Client: My target is an EF-hand domain-containing protein from Eumetazoa, possibly just one domain of it: MGNKSSLFLRHEEIAQIQNETGFTPNQIERLYSRFTSLDRNDCGTLSREDLMRIPELAINPLCERIVHSFFAESSDDRVNFRQFMNVLAHFRPLRDNKQSKLNSREEKLKFAFKMYDLDDDGVISRDELLSILHMMVGANISQDQLVSIAERTILEADLCCQGKISFEDFCKALERTDVDQKMSIRFLN

The starting design is a 63-residue minibinder: NWLAVVYFGFDFLGPPEEAKEIRKAYIKLLKSGEKSPDEILEELEELQERLRRERRRRRRRRR

The two are predicted to dock like this:
Amino acid sequence: MGNKSSLFLRHEEIAQIQNETGFTPNQIERLYSRFTSLDRNDCGTLSREDLMRIPELAINPLCERIVHSFFAESSDDRVNFRQFMNVLAHFRPLRDNKQSKLNSREEKLKFAFKMYDLDDDGVISRDELLSILHMMVGANISQDQLVSIAERTILEADLCCQGKISFEDFCKALERTDVDQKMSIRFLN
Amino acid sequence: NWLAVVYFGFDFLGPPEEAKEIRKAYIKLLKSGEKSPDEILEELEELQERLRRERRRRRRRRR
């Protein structure tokens, strides 16, 4: 009997998380097990270093940005299980005949935009795009080529010619992209 | 378009071994400078789809 796990993940808490996120009780229990295994100090919260030990995150070239998103509502640079689950809920696959919970196309786009808005100023600049490209490719592609890509990206997406990409610009540019497919947890299947 | 390439050239929470392959293809396609964003996205999507099929096939064969 997992007495410690039972005390930290009560029936009411599972139901509340299920209602907020749409994860099944089985998925919540599996993710809780993973959460507690990462919580080396047994303090009920995870640090950035703890999250970096998740293989699916660690291998992603944008790992630092994805991990950063877990702390958007955090005041102490720690994340509890509910916060952890609410972030992961954005990556739940959207099913055609199920009501969305945090995983609608709009919610996924908002999440992605915030992840790429490095300065959190509500727009995406050329320099932010360049930083993202550098994260993705490292030293494999010349600076001149990456600058060219970043500038063309702005030119294509910037509907109001402001030199930056607003959230509205972002959504319009991506309207034909299958965002659900790109932002879905595959290790829970 | 280029924004889709920059933002969604990768699956965010995909399997680790697939992520390495996809990143190699992403870098190669961008480095060439010859392909349009739509061509780049199409090639990446095709690769991602193939890798998903291979992963499912491997998992069904494991004991």
């Amino acid at each position: 009997m997992g007495n410690k796990s039972s005390l930290f993940l009560r029936h009411e808490e599972i139901a509340q998380i299920q209602n907020e996120t749409g994860f099944t009780p089985n998925q919540i229990e599996r993710l809780y097990s993973r959460f507690t295994s990462l919580d080396r100090n047994d303090c009920g919260t995870l640090s950035r270093e703890d999250l970096m030990r998740i293989p699916e995150l660690a291998i992603n070239p944008l790992c630092e940005r994805i991990v950063h998103s877990f702390f958007a509502e955090s005041s102490d640079d720690r994340v509890n299980f509910r916060q952890f689950m609410n972030v992961l809920a954005h990556f739940r696959p959207l099913r055609d005949n199920k009501q969305s919970k945090l995983n609608s196309r709009e919610e996924k786009l908002k999440f992605a935009f915030k992840m790429y808005d490095l300065d959190d100023d509500g727009v995406i600049s050329r320099d932010e795009l360049l930083s993202i490209l550098h994260m993705m490719v490292g030293a494999n592609i010349s600076q001149d080529q990456l600058v060219s890509i970043a500038e063309r990206t702005i030119l294509e997406a910037d509907l109001c010619c402001q030199g930056k990409i607003s959230f509205e610009d972002f959504c319009k540019a991506l309207e034909r992209t299958d965002v659900d497919q790109k932002m879905s947890i595959r290790f829970l299947n | 378009n280029w924004l889709a390439v920059v933002y969604f050239g990768f699956d965010f929470l995909g399997p680790p071994e697939e992520a390495k392959e996809i990143r190699k293809a992403y870098i190669k396609l961008l480095k060439s400078g010859e392909k349009s964003p739509d061509e780049i996205l199409e090639e990446l999507e095709e690769l991602q789809e193939r890798l998903r099929r291979e992963r499912r096939r491997r998992r069904r064969r494991r004991r």

Where does it sit?

Consultant: Its first helix lies in a largely hydrophobic groove lined by target Tyr116, Leu133, Phe170 and Met183, while its second runs past target Ile59, Pro61 and Met136. All structures and outcomes here are model predictions, so experiments could show something different. Mutated residues are always the binder's, and the partners they touch are the target's.

Client: What does A4L+G14D+L30G do to the starting design?

Consultant: Ala4 grazes Leu174 and Thr177, Gly14 grazes Glu56, and Leu30 packs against Ile141 and Ile149. The variant is expected to be a much weaker binder and is dropped. It cannot be placed reliably, so contacts offer no explanation, though glycine would remove a hydrophobic side chain and could loosen the helix.

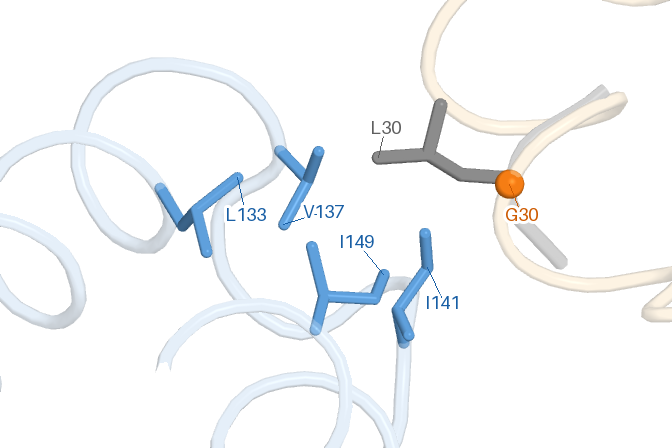
L30G, laid onto the earlier pose near target Ile141 and Ile149, with the old side chain gray, the new one orange and target residues blue. Dashes in these pictures mark polar contacts in a single prediction; the text goes by what most predictions agree on, which may be fewer bonds.

Client: And Y7L+F12N+A19Q?

Consultant: Tyr7 touches Tyr116, Ile124, Leu129 and Phe170; Phe12 sits among Ile66, Phe91, Met115, Tyr116 and Met183; Ala19 touches Ile59. This one is expected to be a stronger binder and becomes the current lead. Leu7 keeps Tyr116 and Phe170, Asn12 makes little contact, and Gln19 hydrogen-bonds to Asn60 and the Glu56 backbone. Those bonds, with binder Leu13 now reaching Asn60 and Ile66, may outweigh the lost aromatic packing.

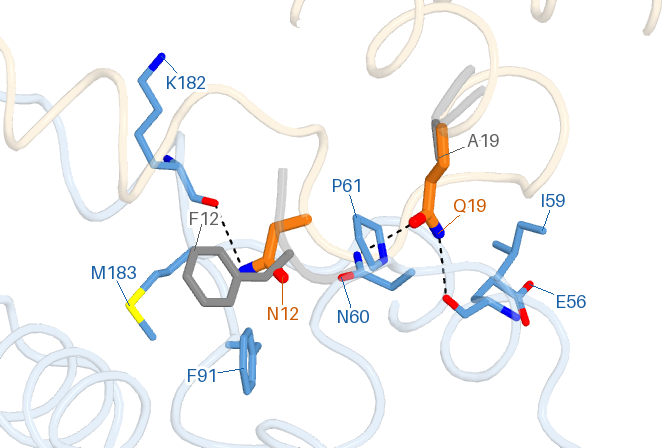
F12N and A19Q near target Glu56, Asn60 and Phe91.

Client: What about F8W+I27L+L30M on that lead?

Consultant: Phe8 rests on Lys182, Ile27 on Val137, Asn140 and Ile141, and Leu30 on Ile141 and Ile149. Expect a weaker binder. Trp8 adds no partner, Leu27 loses Ile141 and Met30 loses Ile149, suggesting that shape matters here as well as hydrophobicity.

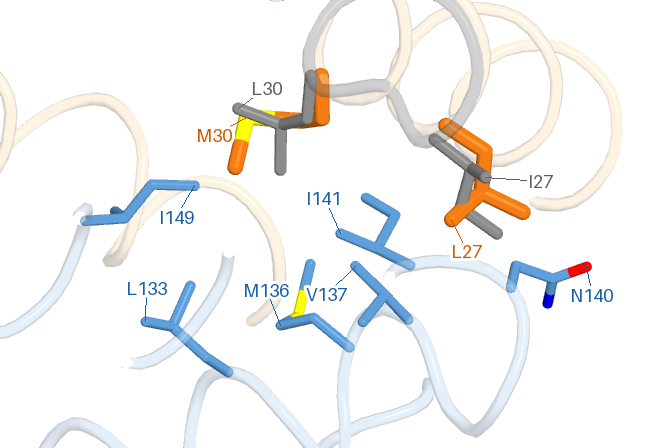
I27L and L30M near target Val137, Ile141 and Ile149.

Client: How does F10Y+Y26I+R55A fare?

Consultant: Phe10 has no stable partner, Tyr26 covers Met136 and Val137, and Arg55 lies near the like-charged Arg186. The prediction is a weaker binder. The repulsion goes and Tyr10 reaches Leu62, Met115 and Tyr116, but Ile26 loses Val137, and binder Leu7 leaves Tyr116 and Phe170. Those losses may cost more than the gains return.

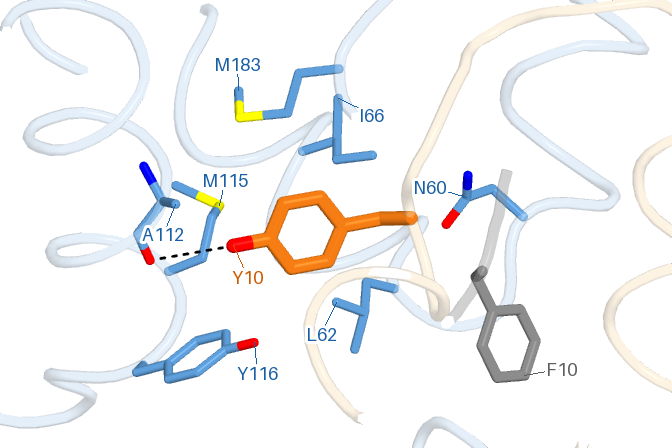
F10Y near target Leu62, Met115 and Tyr116, with the old binder laid onto the new pose.

Client: What happens with G9I+D11G?

Consultant: Neither Gly9 nor Asp11 has a lasting contact in the current lead. The pair is expected to give a stronger binder and is carried forward. Ile9 packs against Pro61, Leu62 and Met136, its backbone bonding to Asn60, while Gly11 only skims the target. Binder Phe10 now occupies a pocket around Leu62, Ile66 and Met115. Filling this hydrophobic surface probably helps, though the two mutations cannot be credited separately.

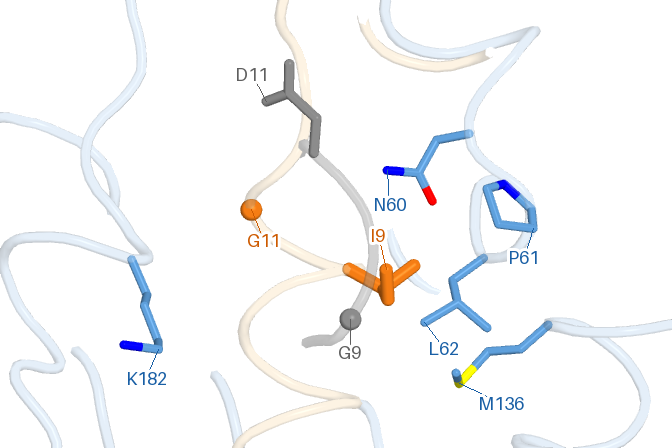
G9I and D11G near target Pro61, Leu62, Met136 and Lys182, with the old binder laid onto the new pose.

Client: And F8M+F10G+D38E on top of that?

Consultant: Phe8 touches Lys182, Phe10 contacts Leu62, Arg65, Ile66, Met115 and Tyr116, and Asp38 has no steady partner. A weaker binder is expected. Met8 and Glu38 change little, but Gly10 retains only a backbone bond to Asn60, so the emptied pocket is the likely cause.

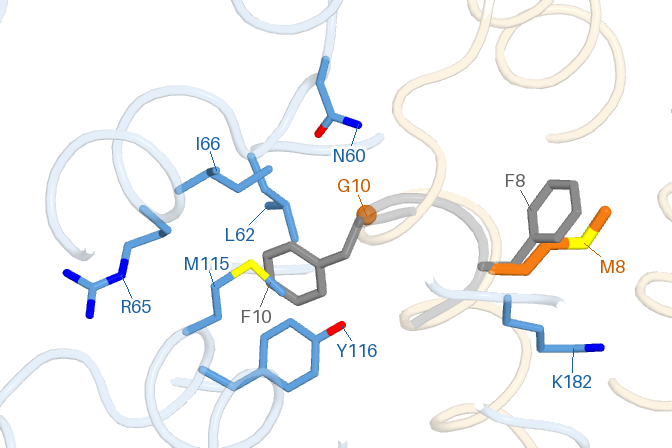
F10G and F8M near target Leu62, Ile66, Met115 and Lys182.

Client: What does the round with L7G+I9V+F10Y show?

Consultant: Leu7 now packs against Val179, Lys182 and Met183, Ile9 against Pro61, Leu62 and Met136, and Phe10 in its pocket. This is predicted to be a weaker binder than the current lead. Val9 keeps the same partners, Gly7 gives up its packing, and Tyr10 shifts toward Phe91 and Phe111. The missing leucine or a hydroxyl in nonpolar surroundings could be responsible.

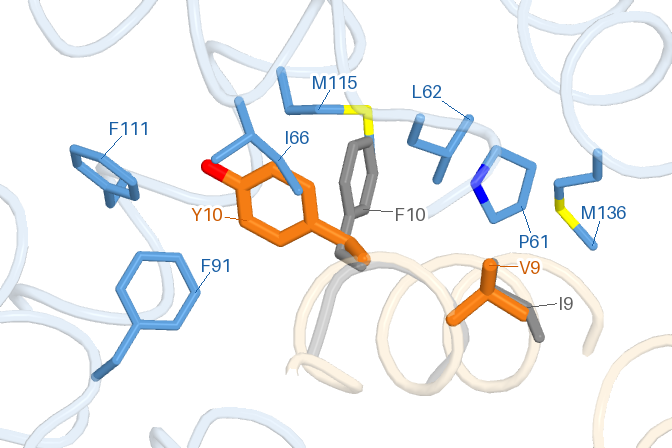
F10Y and I9V near target Leu62, Phe91, Phe111 and Met136.

Client: How about N1M+L3Q+I9H?

Consultant: Asn1 hydrogen-bonds to the Ala173 backbone, Leu3 packs against Tyr116, Thr153 and Ile165, and Ile9 bridges Pro61, Leu62 and Met136. The expectation is a far weaker binder. Met1 loses the bond, Gln3 makes only glancing contact, and His9 keeps just Met136. Polar groups probably suit these hydrophobic patches poorly.

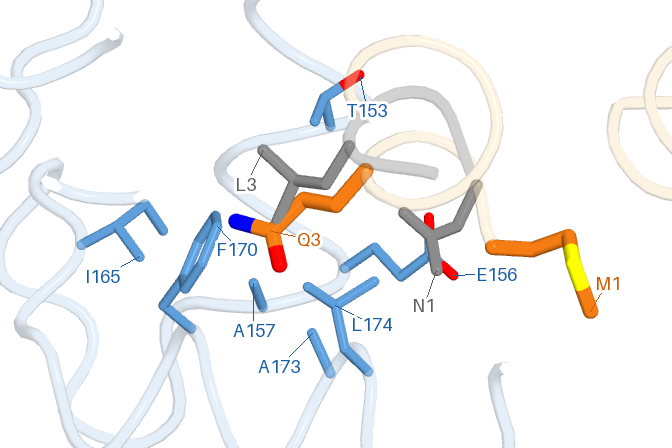
L3Q and N1M near target Thr153, Ile165 and Ala173.

Client: And F8L+P16N+R23P?

Consultant: Phe8 meets Lys182, Pro16 meets Pro55 and Ile59, and Arg23 lies on Pro61 while bonding to the Ile59 backbone. Together they are expected to make a much weaker binder. Leu8 keeps its partner, but Asn16 and Pro23 hardly reach the target. Proline may also distort the second helix, since it has no backbone NH to donate.

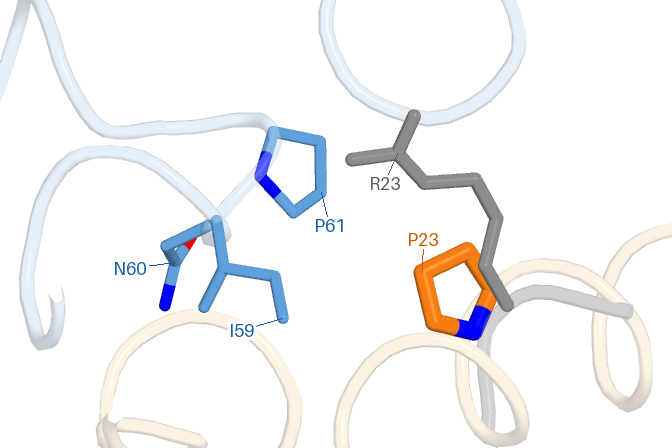
R23P near target Ile59, Asn60 and Pro61.

Client: What comes of V6A+I27Q?

Consultant: Val6 nestles among Tyr116, Ile132 and Met136, and Ile27 touches Val137 and Asn140. Expect a far weaker binder. Ala6 no longer reaches Ile132, and Gln27 trades its packing for a hydrogen bond to the Val137 backbone, which presumably cannot repay the lost hydrophobic burial.

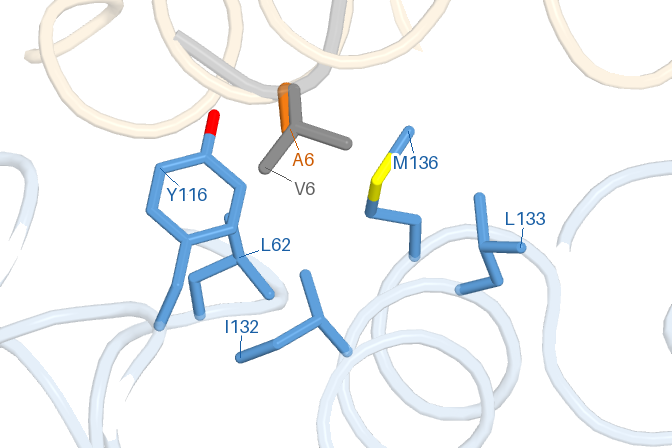
V6A near target Tyr116, Ile132 and Met136.

Client: What about F10G+K31R?

Consultant: Phe10 fills the pocket by Leu62 and Met115, and Lys31 touches Asn140. The variant is modelled as a weaker binder. Arg31 bonds to the Asn140 backbone and reaches Ile141, but Gly10 again vacates the pocket, which strengthens the case that the ring matters.

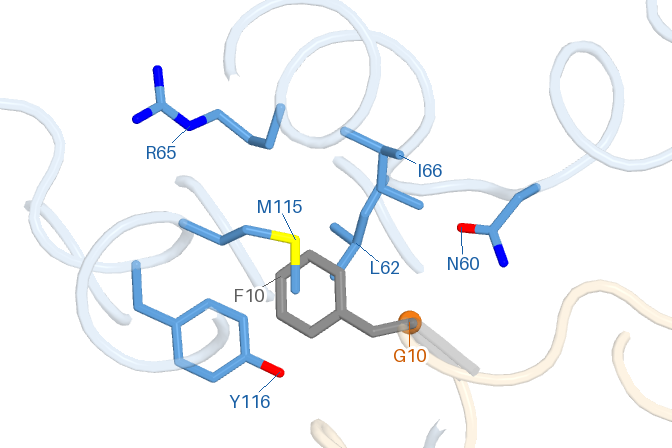
F10G near target Leu62, Ile66, Met115 and Tyr116.

Client: And W2Y+G11T?

Consultant: Trp2 lies on Ile149 and Thr153, and Gly11 skims Lys182 and Ile185. Predicted binding is about the same, so the current lead stays. Tyr2 keeps both partners, and Thr11 engages Lys182 and Met183. That gain may be offset as binder Leu7 loses Val179 and Phe8 loses Lys182.

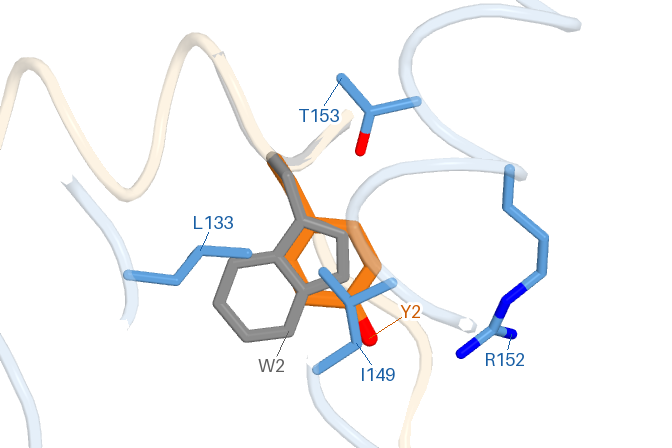
W2Y near target Ile149 and Thr153.

Client: How does L7F+N12P+R23H compare?

Consultant: Leu7 contacts Val179, Lys182 and Met183, Asn12 bonds through its backbone to Asn60, and Arg23 engages Ile59 and Pro61. It is expected to be a weaker binder. Phe7 moves to Tyr116, Leu129 and Phe170, Pro12 loses the bond, and His23 bonds to the Met136 backbone instead of Ile59. Binder Leu3 also leaves Tyr116 and Ile165, so the first helix may be less well seated.

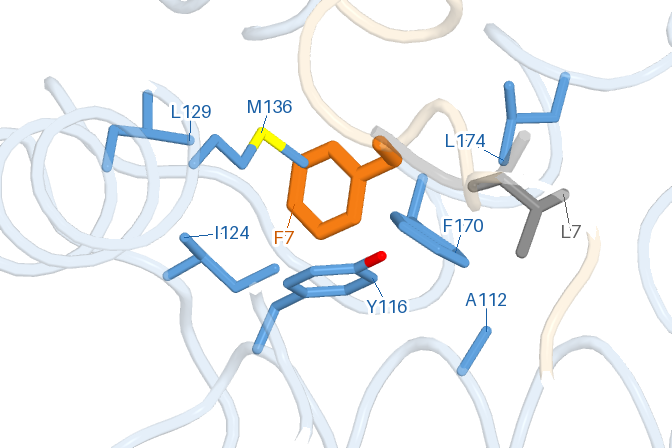
L7F near target Tyr116, Leu129 and Phe170.

Client: And V6A+L7F+K20L?

Consultant: Val6 touches Tyr116, Ile132 and Met136, Leu7 has the partners just described, and Lys20 rests on Ile59. A much weaker binder is predicted. Phe7 adds Ala112 and Leu174, and Leu20 keeps Ile59, but Ala6 holds only Met136. Both variants with Ala6 fall sharply, making it a suspect, although it never appears alone.

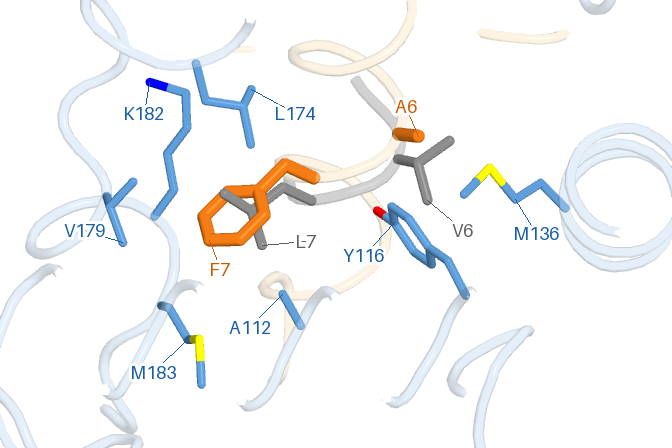
L7F and V6A near target Ala112, Tyr116, Met136 and Leu174.

Client: What does W2A+N12D do?

Consultant: Trp2 covers Ile149 and Thr153, and Asn12 has its backbone bond to Asn60. This is expected to be an equally strong binder, roughly, and the lead is unchanged. Ala2 keeps only Thr153, while Asp12 preserves the bond. The large ring at position 2 seems dispensable.

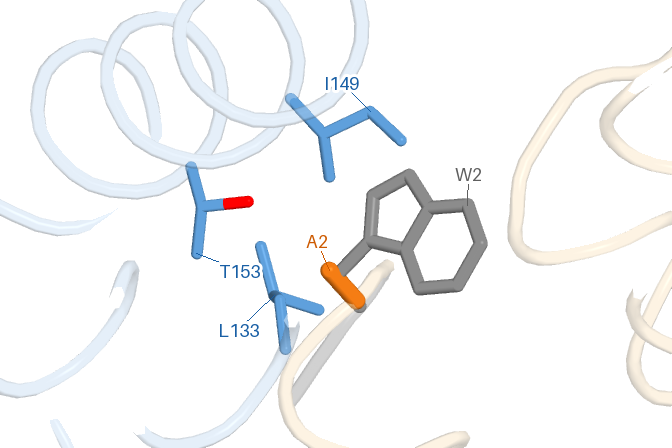
W2A near target Ile149 and Thr153.

Client: What about N12S+Q19Y?

Consultant: Asn12 bonds to Asn60, and Gln19 touches Ile59 while bonding to the Glu56 and Asn60 backbones. The result is expected to be a far weaker binder. Ser12 bonds to the Lys182 backbone instead, and Tyr19 lies on Ile59, Asn60 and Pro61 without the glutamine's bonds. Losing this polar anchoring is a plausible cause.

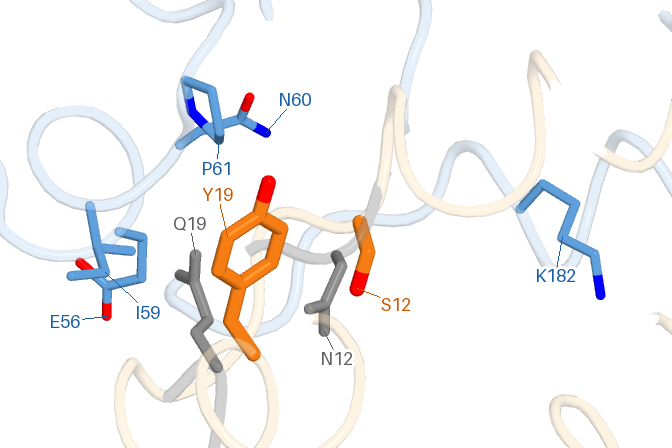
Q19Y and N12S near target Glu56, Asn60, Pro61 and Lys182.

Client: And L7Y+L13K+R23E?

Consultant: Leu7 packs by Val179 and Met183, Leu13 against Leu57, Asn60 and Ile185, and Arg23 against Ile59 and Pro61. Expect a much weaker binder. No trustworthy placement emerges, so the cause is uncertain, but lysine brings charge to a hydrophobic spot and glutamate cannot donate arginine's hydrogen bond.

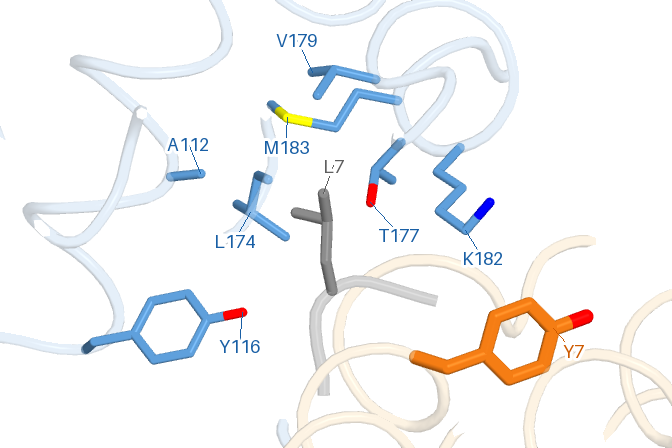
L7Y, laid onto the earlier pose near target Tyr116, Val179 and Met183.

Client: Which design comes out best overall?

Consultant: The one carrying Y7L+G9I+D11G+F12N+A19Q, which has a confidently modelled interface and is expected to be a stronger binder than the start: NWLAVVLFIFGNLGPPEEQKEIRKAYIKLLKSGEKSPDEILEELEELQERLRRERRRRRRRRR

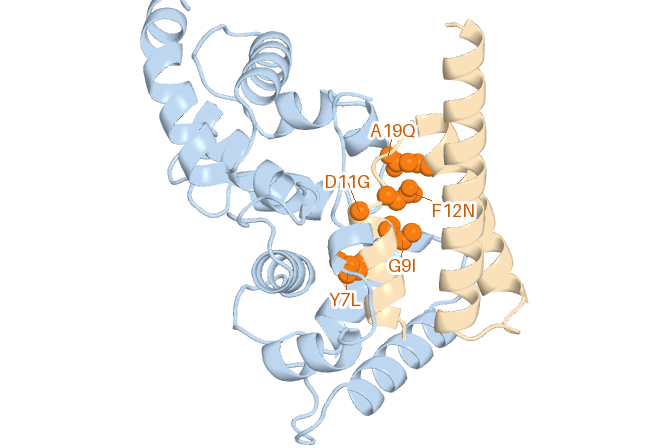
The final complex, with the target pale blue, the binder pale orange and side chains that differ from the start as orange spheres.

Client: So what does this target want from a binder?

Consultant: The predictions favor a hydrophobic first helix, with Leu3, Val6, Leu7, Ile9 and Phe10 covering the groove around target Leu62, Tyr116, Met136 and Met183, and binder Leu13 extending that surface. On the second helix they favor Gln19 and Arg23 as hydrogen-bond donors to the target backbone from Glu56 to Asn60, followed by packing from binder Tyr26, Ile27 and Leu30. Binder positions 2 and 11 look tolerant, and 12 accepts Asn or Asp.

Most mutations come in groups, so individual blame is tentative. Still, the predictions argue against shrinking positions 6 or 10, aromatic rings at 7 or 19, polar side chains at 3, 9, 13 or 27, and proline inside the second helix.